# Editing a nanobody against a bacterial YqgF/RNase H-like domain-containing protein

Target, the YqgF/RNase H-like domain-containing protein: MKKIISCDVGTKFHGFALSDSSQKFVVKSWTKRILDSSSDLICSEAVDNDVSLIAIGLPMRMSGGDSDMSIHVKSIAKKLKKRGFEVFFVDERLTTDRSLDTDERNKKSAELILEIALKKKEYQDRLLD

Starting nanobody, numbered sequentially along the chain: QVQLQESGGGLVQPGGSLRLSCAASGDVSKIVTVGWYRQSPGKQRELVATIVNGVYTNHVYSVKGRFTISRENAKNAWYLQMNSLKPEDTGVYYCHAISVYDNESWGQGTQVTVSS

Predicted structure:
């Protein structure tokens, strides 16, 4: 199976987490500062970790409509898809833990996004058969 | 920037095999996606196969099961193994690369001719 990288898109930093090649476990998480381009940073981290499948948290409003950040995330996803990546959205409304420090929150959010993506991938693979 | 050079084309009989190579130089560590395209006389250049980050391959229906795209472990060369070649596979084959920064590069092409 392919490894999955997840991304919690931020304004100053992105949070990342990486799965194993069997798509069973989160094997690491980290953060990176955004210098120039959100999509370039995500692409670079995916390349450095030999990944073609990206799970991105989608921060919709609690009402279910787009937020400014969810619109931004969708734009990032288009740029990643243009480069050839497969991109999968994870609804972030249920993944944020507001009790954590900012750095730990970014890593934990990326880990939770990845855990949800791993469960959805397994379920969706079964339905497509 | 990335420079691409194709090689390995030639004349082959139907049913034969060829292996195309695409050598990259320059900032090769930033290459995300490599594709092989082909152009027959009088036709538009068409996609044949892509490989994303050396791991995710996609082949168009007309070549699926006959052609295989791959990346060398050193991440500076890509291959197109072409088996069971048919006359309709005749054309100029181009290597194409997309970088992390959305920059695109094309090689100059290599001729593949499949004829009796």
């Amino acid at each position: 199976m392919k490894k999955i990288i997840s991304c919690d898109v931020g304004t100053k930093f992105h949070g990342f987490a990486l799965s194993d090649s069997s798509q069973k476990f989160v094997v690491k998480s980290w953060t990176k500062r955004i210098l120039d381009s959100s999509s370039d940073l995500i692409c670079s981290e995916a390349v450095d970790n030999d990944v073609s499948l990206i799970a991105i948290g989608l921060p919709m409003r609690m009402s279910g409509g787009d937020s400014d950040m969810s619109i931004h995330v969708k734009s990032i996803a288009k740029k990643l898809k243009k480069r050839g990546f497969e991109v999968f959205f994870v609804d972030e409304r249920l993944t944020t833990d507001r009790s954590l420090d900012t750095d730990e929150r970014n890593k934990k959010s990326a880990e939770l996004i990845l855990e949800i993506a791993l469960k959805k991938k397994e379920y969706q693979d079964r339905l497509l058969d | 920037q990335v420079q691409l050079q194709e090689s390995g084309g030639g004349l082959v009989q139907p049913g034969g095999s060829l292996r195309l190579s695409c050598a990259a130089s320059g900032d090769v560590s930033k290459i995300v996606t490599v594709g092989w395209y082909r152009q027959s006389p009088g036709k538009q250049r068409e996609l044949v196969a892509t490989i994303v980050n050396g791991v995710y391959t996609n082949h168009v229906y007309s070549v699926k099961g006959r052609f295989t795209i791959s990346r060398e472990n050193a991440k500076n060369a890509w291959y197109l193994q072409m088996n069971s070649l048919k006359p309709e596979d005749t054309g100029v084959y181009y290597c194409h690369a997309i970088s992390v920064y959305d920059n695109e590069s094309w090689g100059q092409g290599t001729q593949v001719t499949v004829s009796s």

All structures and outcomes here are computational predictions of the binding interface, not measurements.

## Round 1: N53->L/Y101->W/D102->E

Problem: True or false: N53->L/Y101->W/D102->E is predicted to outperform the starting design.

Solution: False, it underperforms. Originally, binder N53 hydrogen-bonds to the backbone of target A46 and V51, Y101 rests against target D40, and D102 forms a salt bridge with target K82. The variant cannot be placed reliably, so contacts cannot explain the loss. The starting design stays.

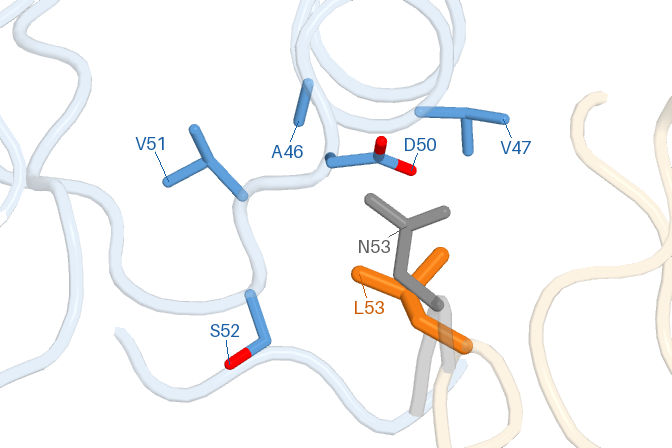
N53->L near target A46 and V51, with the old side chain gray, the new one orange and target residues blue. The close-ups each come from a single predicted structure, whose polar contacts are dashed; the text counts only contacts that most of the models share.

## Round 2: Y56->R

Problem: After Y56->R, does predicted binding go down?

Solution: No, it rises sharply, making this the best design so far. In the binder's CDR2 loop, tyrosine lies against target K2 and E86. Arginine instead hydrogen-bonds to the backbone of target G84, despite sitting near the like charge of K2. The gain may come from that bond or simply from removing the tyrosine.

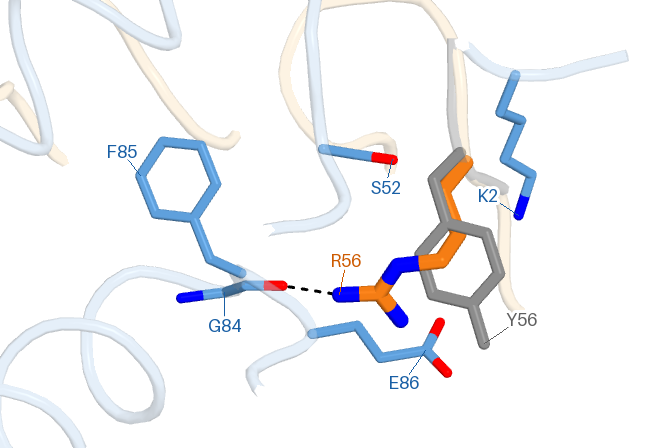
Y56->R beside target K2, G84 and E86.

## Round 3: R56->T

Problem: Is R56->T tolerated without loss of predicted affinity?

Solution: Yes, it is about unchanged, and R56 stays. Threonine gives up the bond to target G84, but hydrogen-bonds to target S52 and removes the positive charge near target K2. Arginine's particular bond therefore seems replaceable.

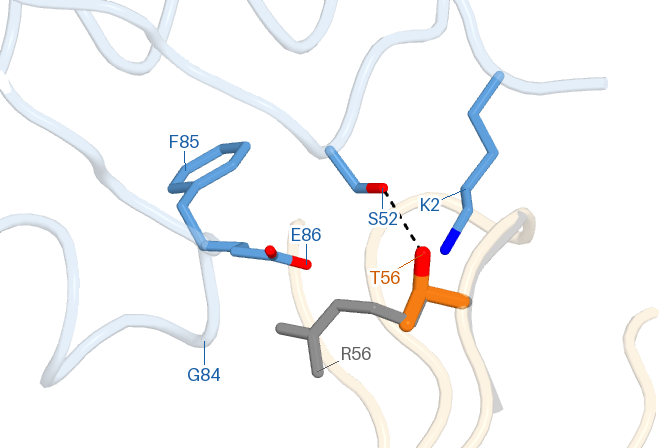
R56->T beside target K2, S52 and G84.

## Round 4: T33->R

Problem: True or false: T33->R is predicted to outperform the best design so far.

Solution: False, it does far worse. Binder T33, in CDR1, hydrogen-bonds to the backbone of target R83, whereas arginine only leans against that residue. Binder I98 also loses touch with R83, and other packing loosens. Binder K30 gains bonds to target S44 and D48, apparently too little to compensate.

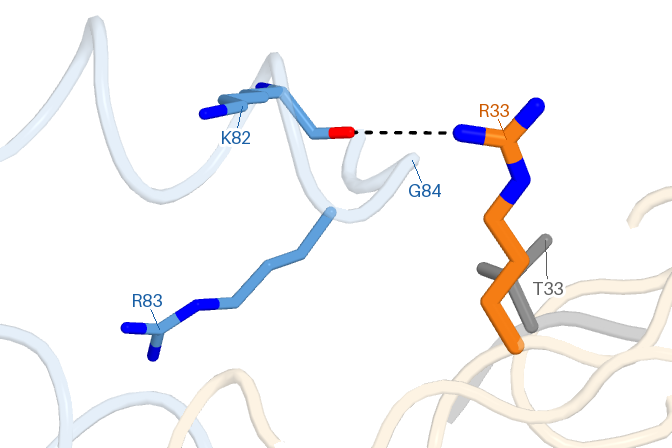
T33->R beside target K82, R83 and G84.

## Round 5: T33->S/V55->I/I98->F

Problem: Does predicted binding fall after T33->S/V55->I/I98->F?

Solution: Yes, steeply. Beforehand, binder T33 and I98 engage target R83, while V55 touches target S52. No dependable binding arrangement emerges afterwards. Disturbing the fit around R83 is a plausible cause, but the edits cannot be separated.

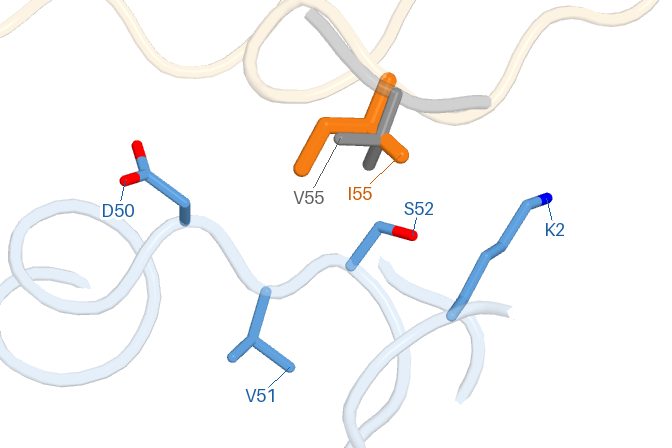
V55->I near target K2, D50 and S52.

## Round 6: Y101->S/D102->Y/E104->H

Problem: Is Y101->S/D102->Y/E104->H tolerated without loss of predicted affinity?

Solution: Yes, it even improves, and all three edits carry forward. In CDR3, serine only grazes target D40, where Y101 had rested. Y102 keeps contact with target K82 and R83 but gives up the salt bridge to K82. Binder position 104 makes no lasting contact either way. An aromatic ring may suit the long hydrocarbon stems of lysine and arginine, though no single edit can take the credit.

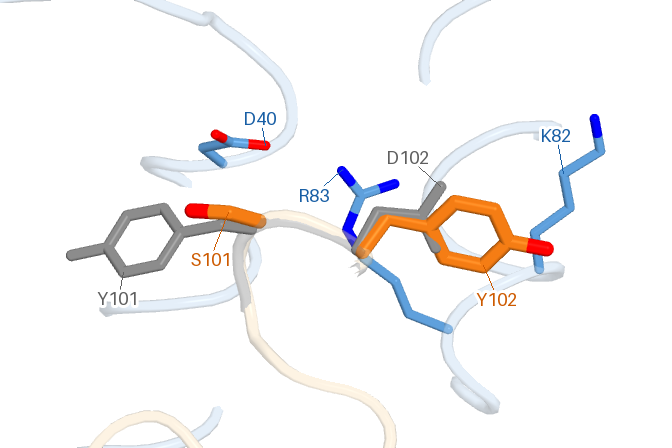
Y101->S/D102->Y beside target D40, K82 and R83.

## Round 7: V55->S/S99->N/Y102->H

Problem: True or false: V55->S/S99->N/Y102->H is expected to bind better than the best design so far.

Solution: False, it falls far behind. Binder S55 replaces valine's packing against target S52 with a hydrogen bond and touches target K2. N99 still only brushes target R83, and H102 keeps tyrosine's partners. Binder V100 trades target D40 and S44 for V47. These modest shifts do not readily explain so large a loss.

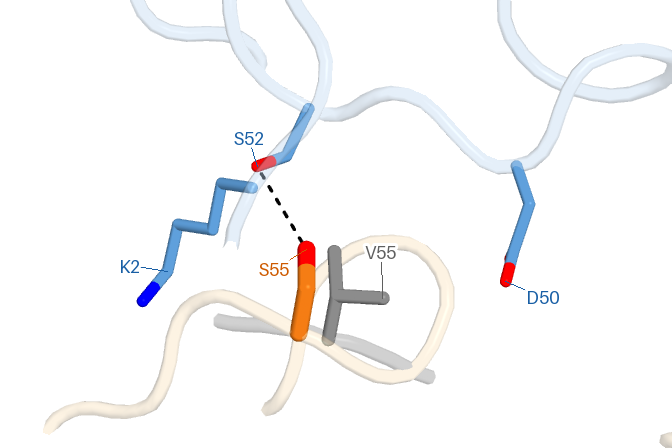
V55->S near target K2, D50 and S52.

## Round 8: R56->Y/S101->L/Y102->F

Problem: With R56->Y/S101->L/Y102->F, does modelled binding go down?

Solution: Yes, a long way. The edits affect the binder's bond to target G84 and its CDR3 contacts around target K82 and R83, and the variant's placement is uncertain. Restoring Y56 reverses the edit from round 2 and probably contributes, although the other edits may too.

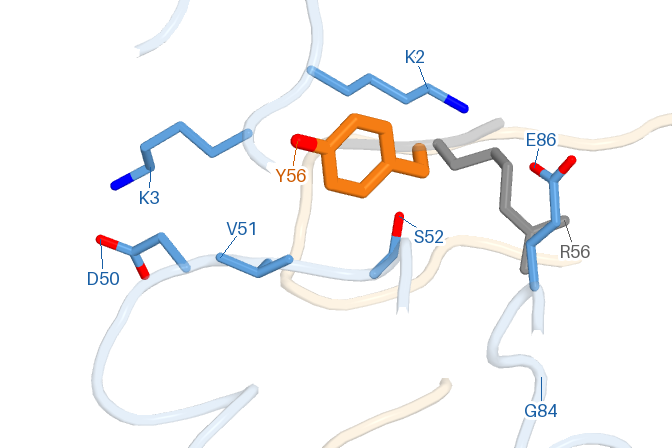
R56->Y near target K2, S52, G84 and E86.

## Round 9: I98->V/S99->W/S101->N

Problem: Can the binder take I98->V/S99->W/S101->N without losing predicted affinity?

Solution: No, much of it is lost. Binder I98 normally presses against target R83, which S99 and S101 only skim. Shortening I98 or inserting a bulky tryptophan could upset CDR3, but there is no trustworthy model of the complex to confirm either.

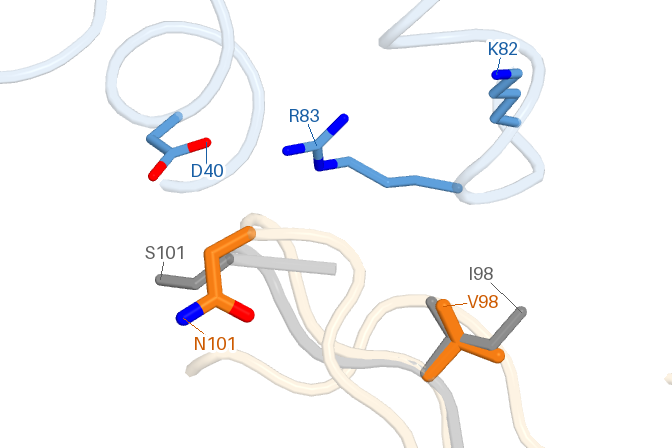
I98->V/S101->N overlaid on the earlier pose, near target D40, K82 and R83.

## Round 10: K30->R

Problem: True or false: K30->R is predicted to beat the best design so far.

Solution: False, the two roughly tie, and K30 stays. This CDR1 lysine has no stable partner on the target, while arginine reaches target S44 with a hydrogen bond. That bond may only repay the cost of displacing water and restraining a flexible side chain.

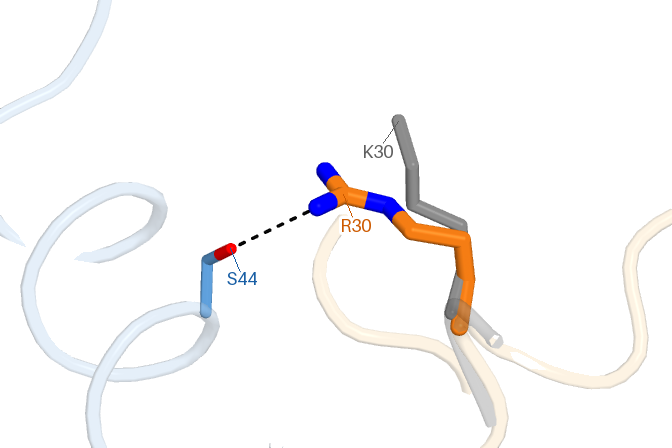
K30->R beside target S44.

## Round 11: N53->A/R56->G/S99->D

Problem: Does predicted binding drop after N53->A/R56->G/S99->D?

Solution: Yes, severely, and the variant finds no convincing position on the target. Alanine and glycine lack the polar side chains that can bond to the backbone of target A46, V51 and G84, while aspartate adds a charge to CDR3. Losing those CDR2 bonds could explain the result, but each edit's share is unknown.

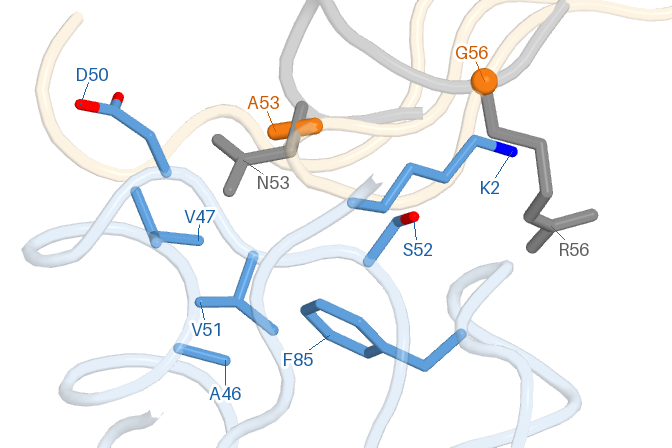
N53->A/R56->G overlaid on the earlier pose, near target K2, A46 and V51.

## Round 12: N53->S

Problem: Is N53->S tolerated without loss of computed affinity?

Solution: Yes, it even improves, and S53 joins the best design so far. Serine keeps the hydrogen bond to the backbone of target V51 and the contact with D50, while releasing target A46 and V47. Binder V55 now also meets D50. A smaller side chain that still hydrogen-bonds may let CDR2 settle more comfortably.

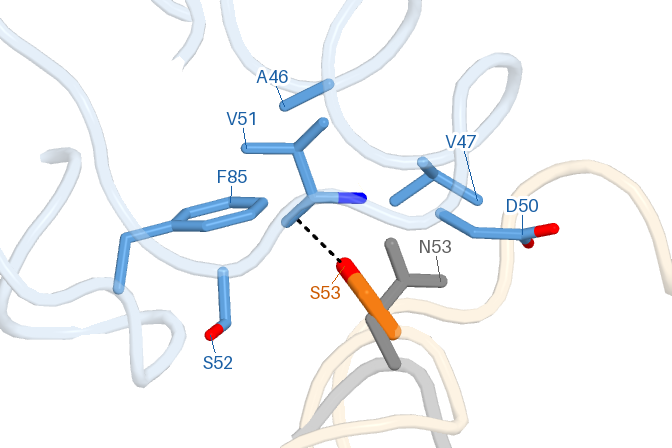
N53->S beside target A46, V47, D50 and V51.

## Round 13: I31->R

Problem: True or false: I31->R is expected to outperform the best design so far.

Solution: False, it fares far worse, with no reliable bound arrangement. Binder I31 hardly reaches target V47, so lost contact explains little. Isoleucine may instead support the shape of CDR1, which a long, charged side chain could disrupt.

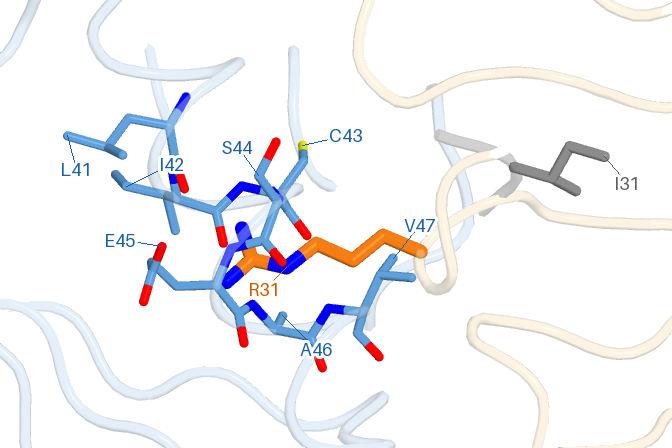
I31->R overlaid on the earlier pose, near target C43, S44 and V47.

## Round 14: R56->S

Problem: After R56->S, does predicted binding weaken?

Solution: No, it stays about level, and R56 is retained. By now, binder R56 touches target S52, bonds to the backbone of G84 and forms a salt bridge with E86. Serine merely brushes target K2 and S52. The tie suggests that round 2 owes more to removing tyrosine than to adding arginine.

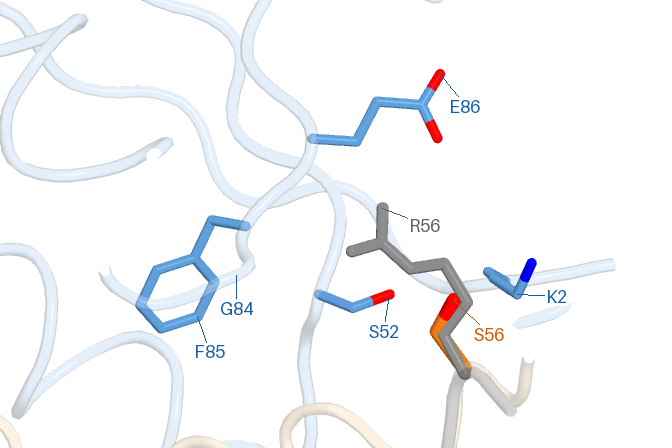
R56->S near target K2, S52, G84 and E86.

## Round 15: R56->H/S101->N/Y102->N

Problem: Is R56->H/S101->N/Y102->N tolerated without loss of predicted affinity?

Solution: Yes, it is roughly unchanged, and the edits are not adopted. Binder H56 swaps arginine's contacts for a hydrogen bond to target K2, and N101 stays at the fringe. N102 keeps target R83 but loses K82. In this combination, at least, binder position 102 needs no ring.

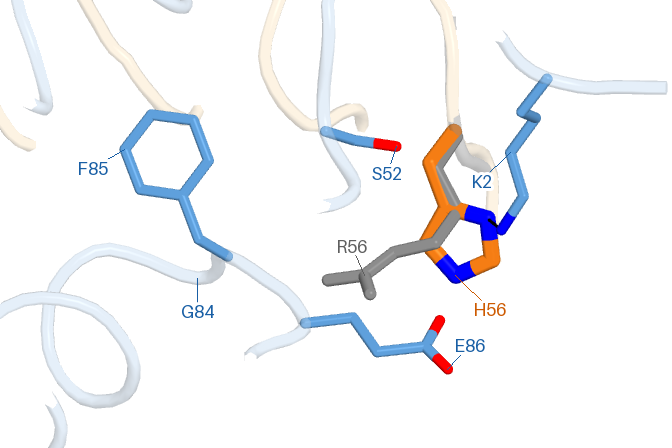
R56->H near target K2, G84 and E86.

## Round 16: S53->R

Problem: True or false: S53->R is predicted to bind better than the best design so far.

Solution: False, it does far worse. Binder S53 sits against target D50 and bonds to the backbone of V51. Arginine is probably too large for this spot, though its contacts cannot be modelled with confidence.

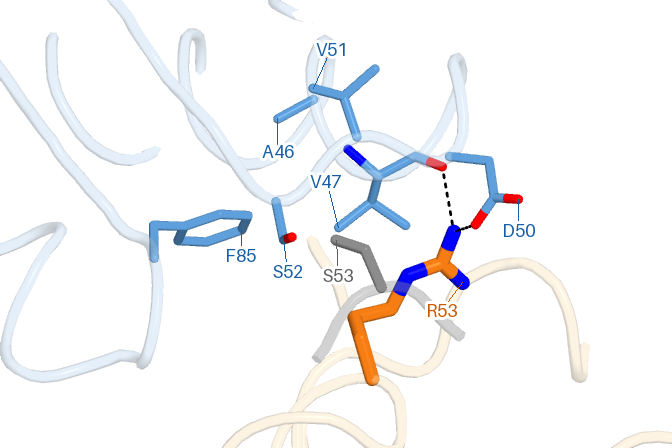
S53->R beside target A46, D50 and V51.

## The final design and what the target favors

The overall best design comes from round 12 and carries N53->S/Y56->R/Y101->S/D102->Y/E104->H. It is predicted to bind far better than the start, with a confidently modelled interface.

Final sequence: QVQLQESGGGLVQPGGSLRLSCAASGDVSKIVTVGWYRQSPGKQRELVATIVSGVRTNHVYSVKGRFTISRENAKNAWYLQMNSLKPEDTGVYYCHAISVSYNHSWGQGTQVTVSS

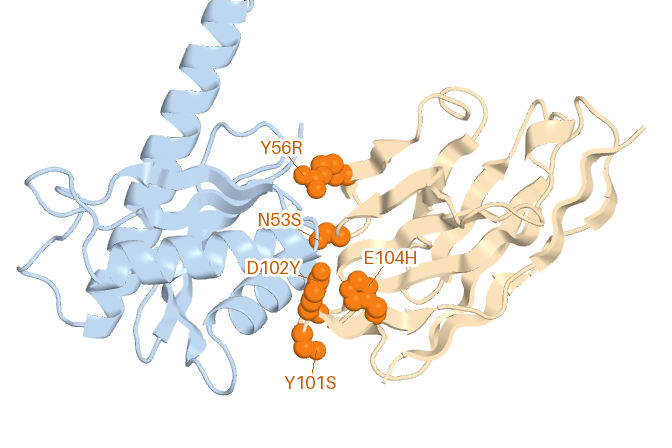
The final complex, with the target pale blue, the binder pale orange and side chains that differ from the start as orange spheres.

The predictions favor a binder that holds target R83 in several ways: a bond from T33 to its backbone, a backbone hydrogen bond with V100, and packing from I98 and Y102. Binder V32 and V52 provide hydrophobic contact with target F85, while framework R71 and K75 pair with target D50, although no round tests those four binder residues.

At binder position 53, the predictions favor a small polar side chain that bonds to the backbone of target V51. Position 56 accepts arginine, threonine or serine, and position 102 can be tyrosine or, alongside other edits, asparagine.

They disfavor tyrosine at binder position 56 and arginine at 31, 33 or 53. Replacing binder V55, I98 or S99 also calls for caution, though that evidence comes only from combined edits.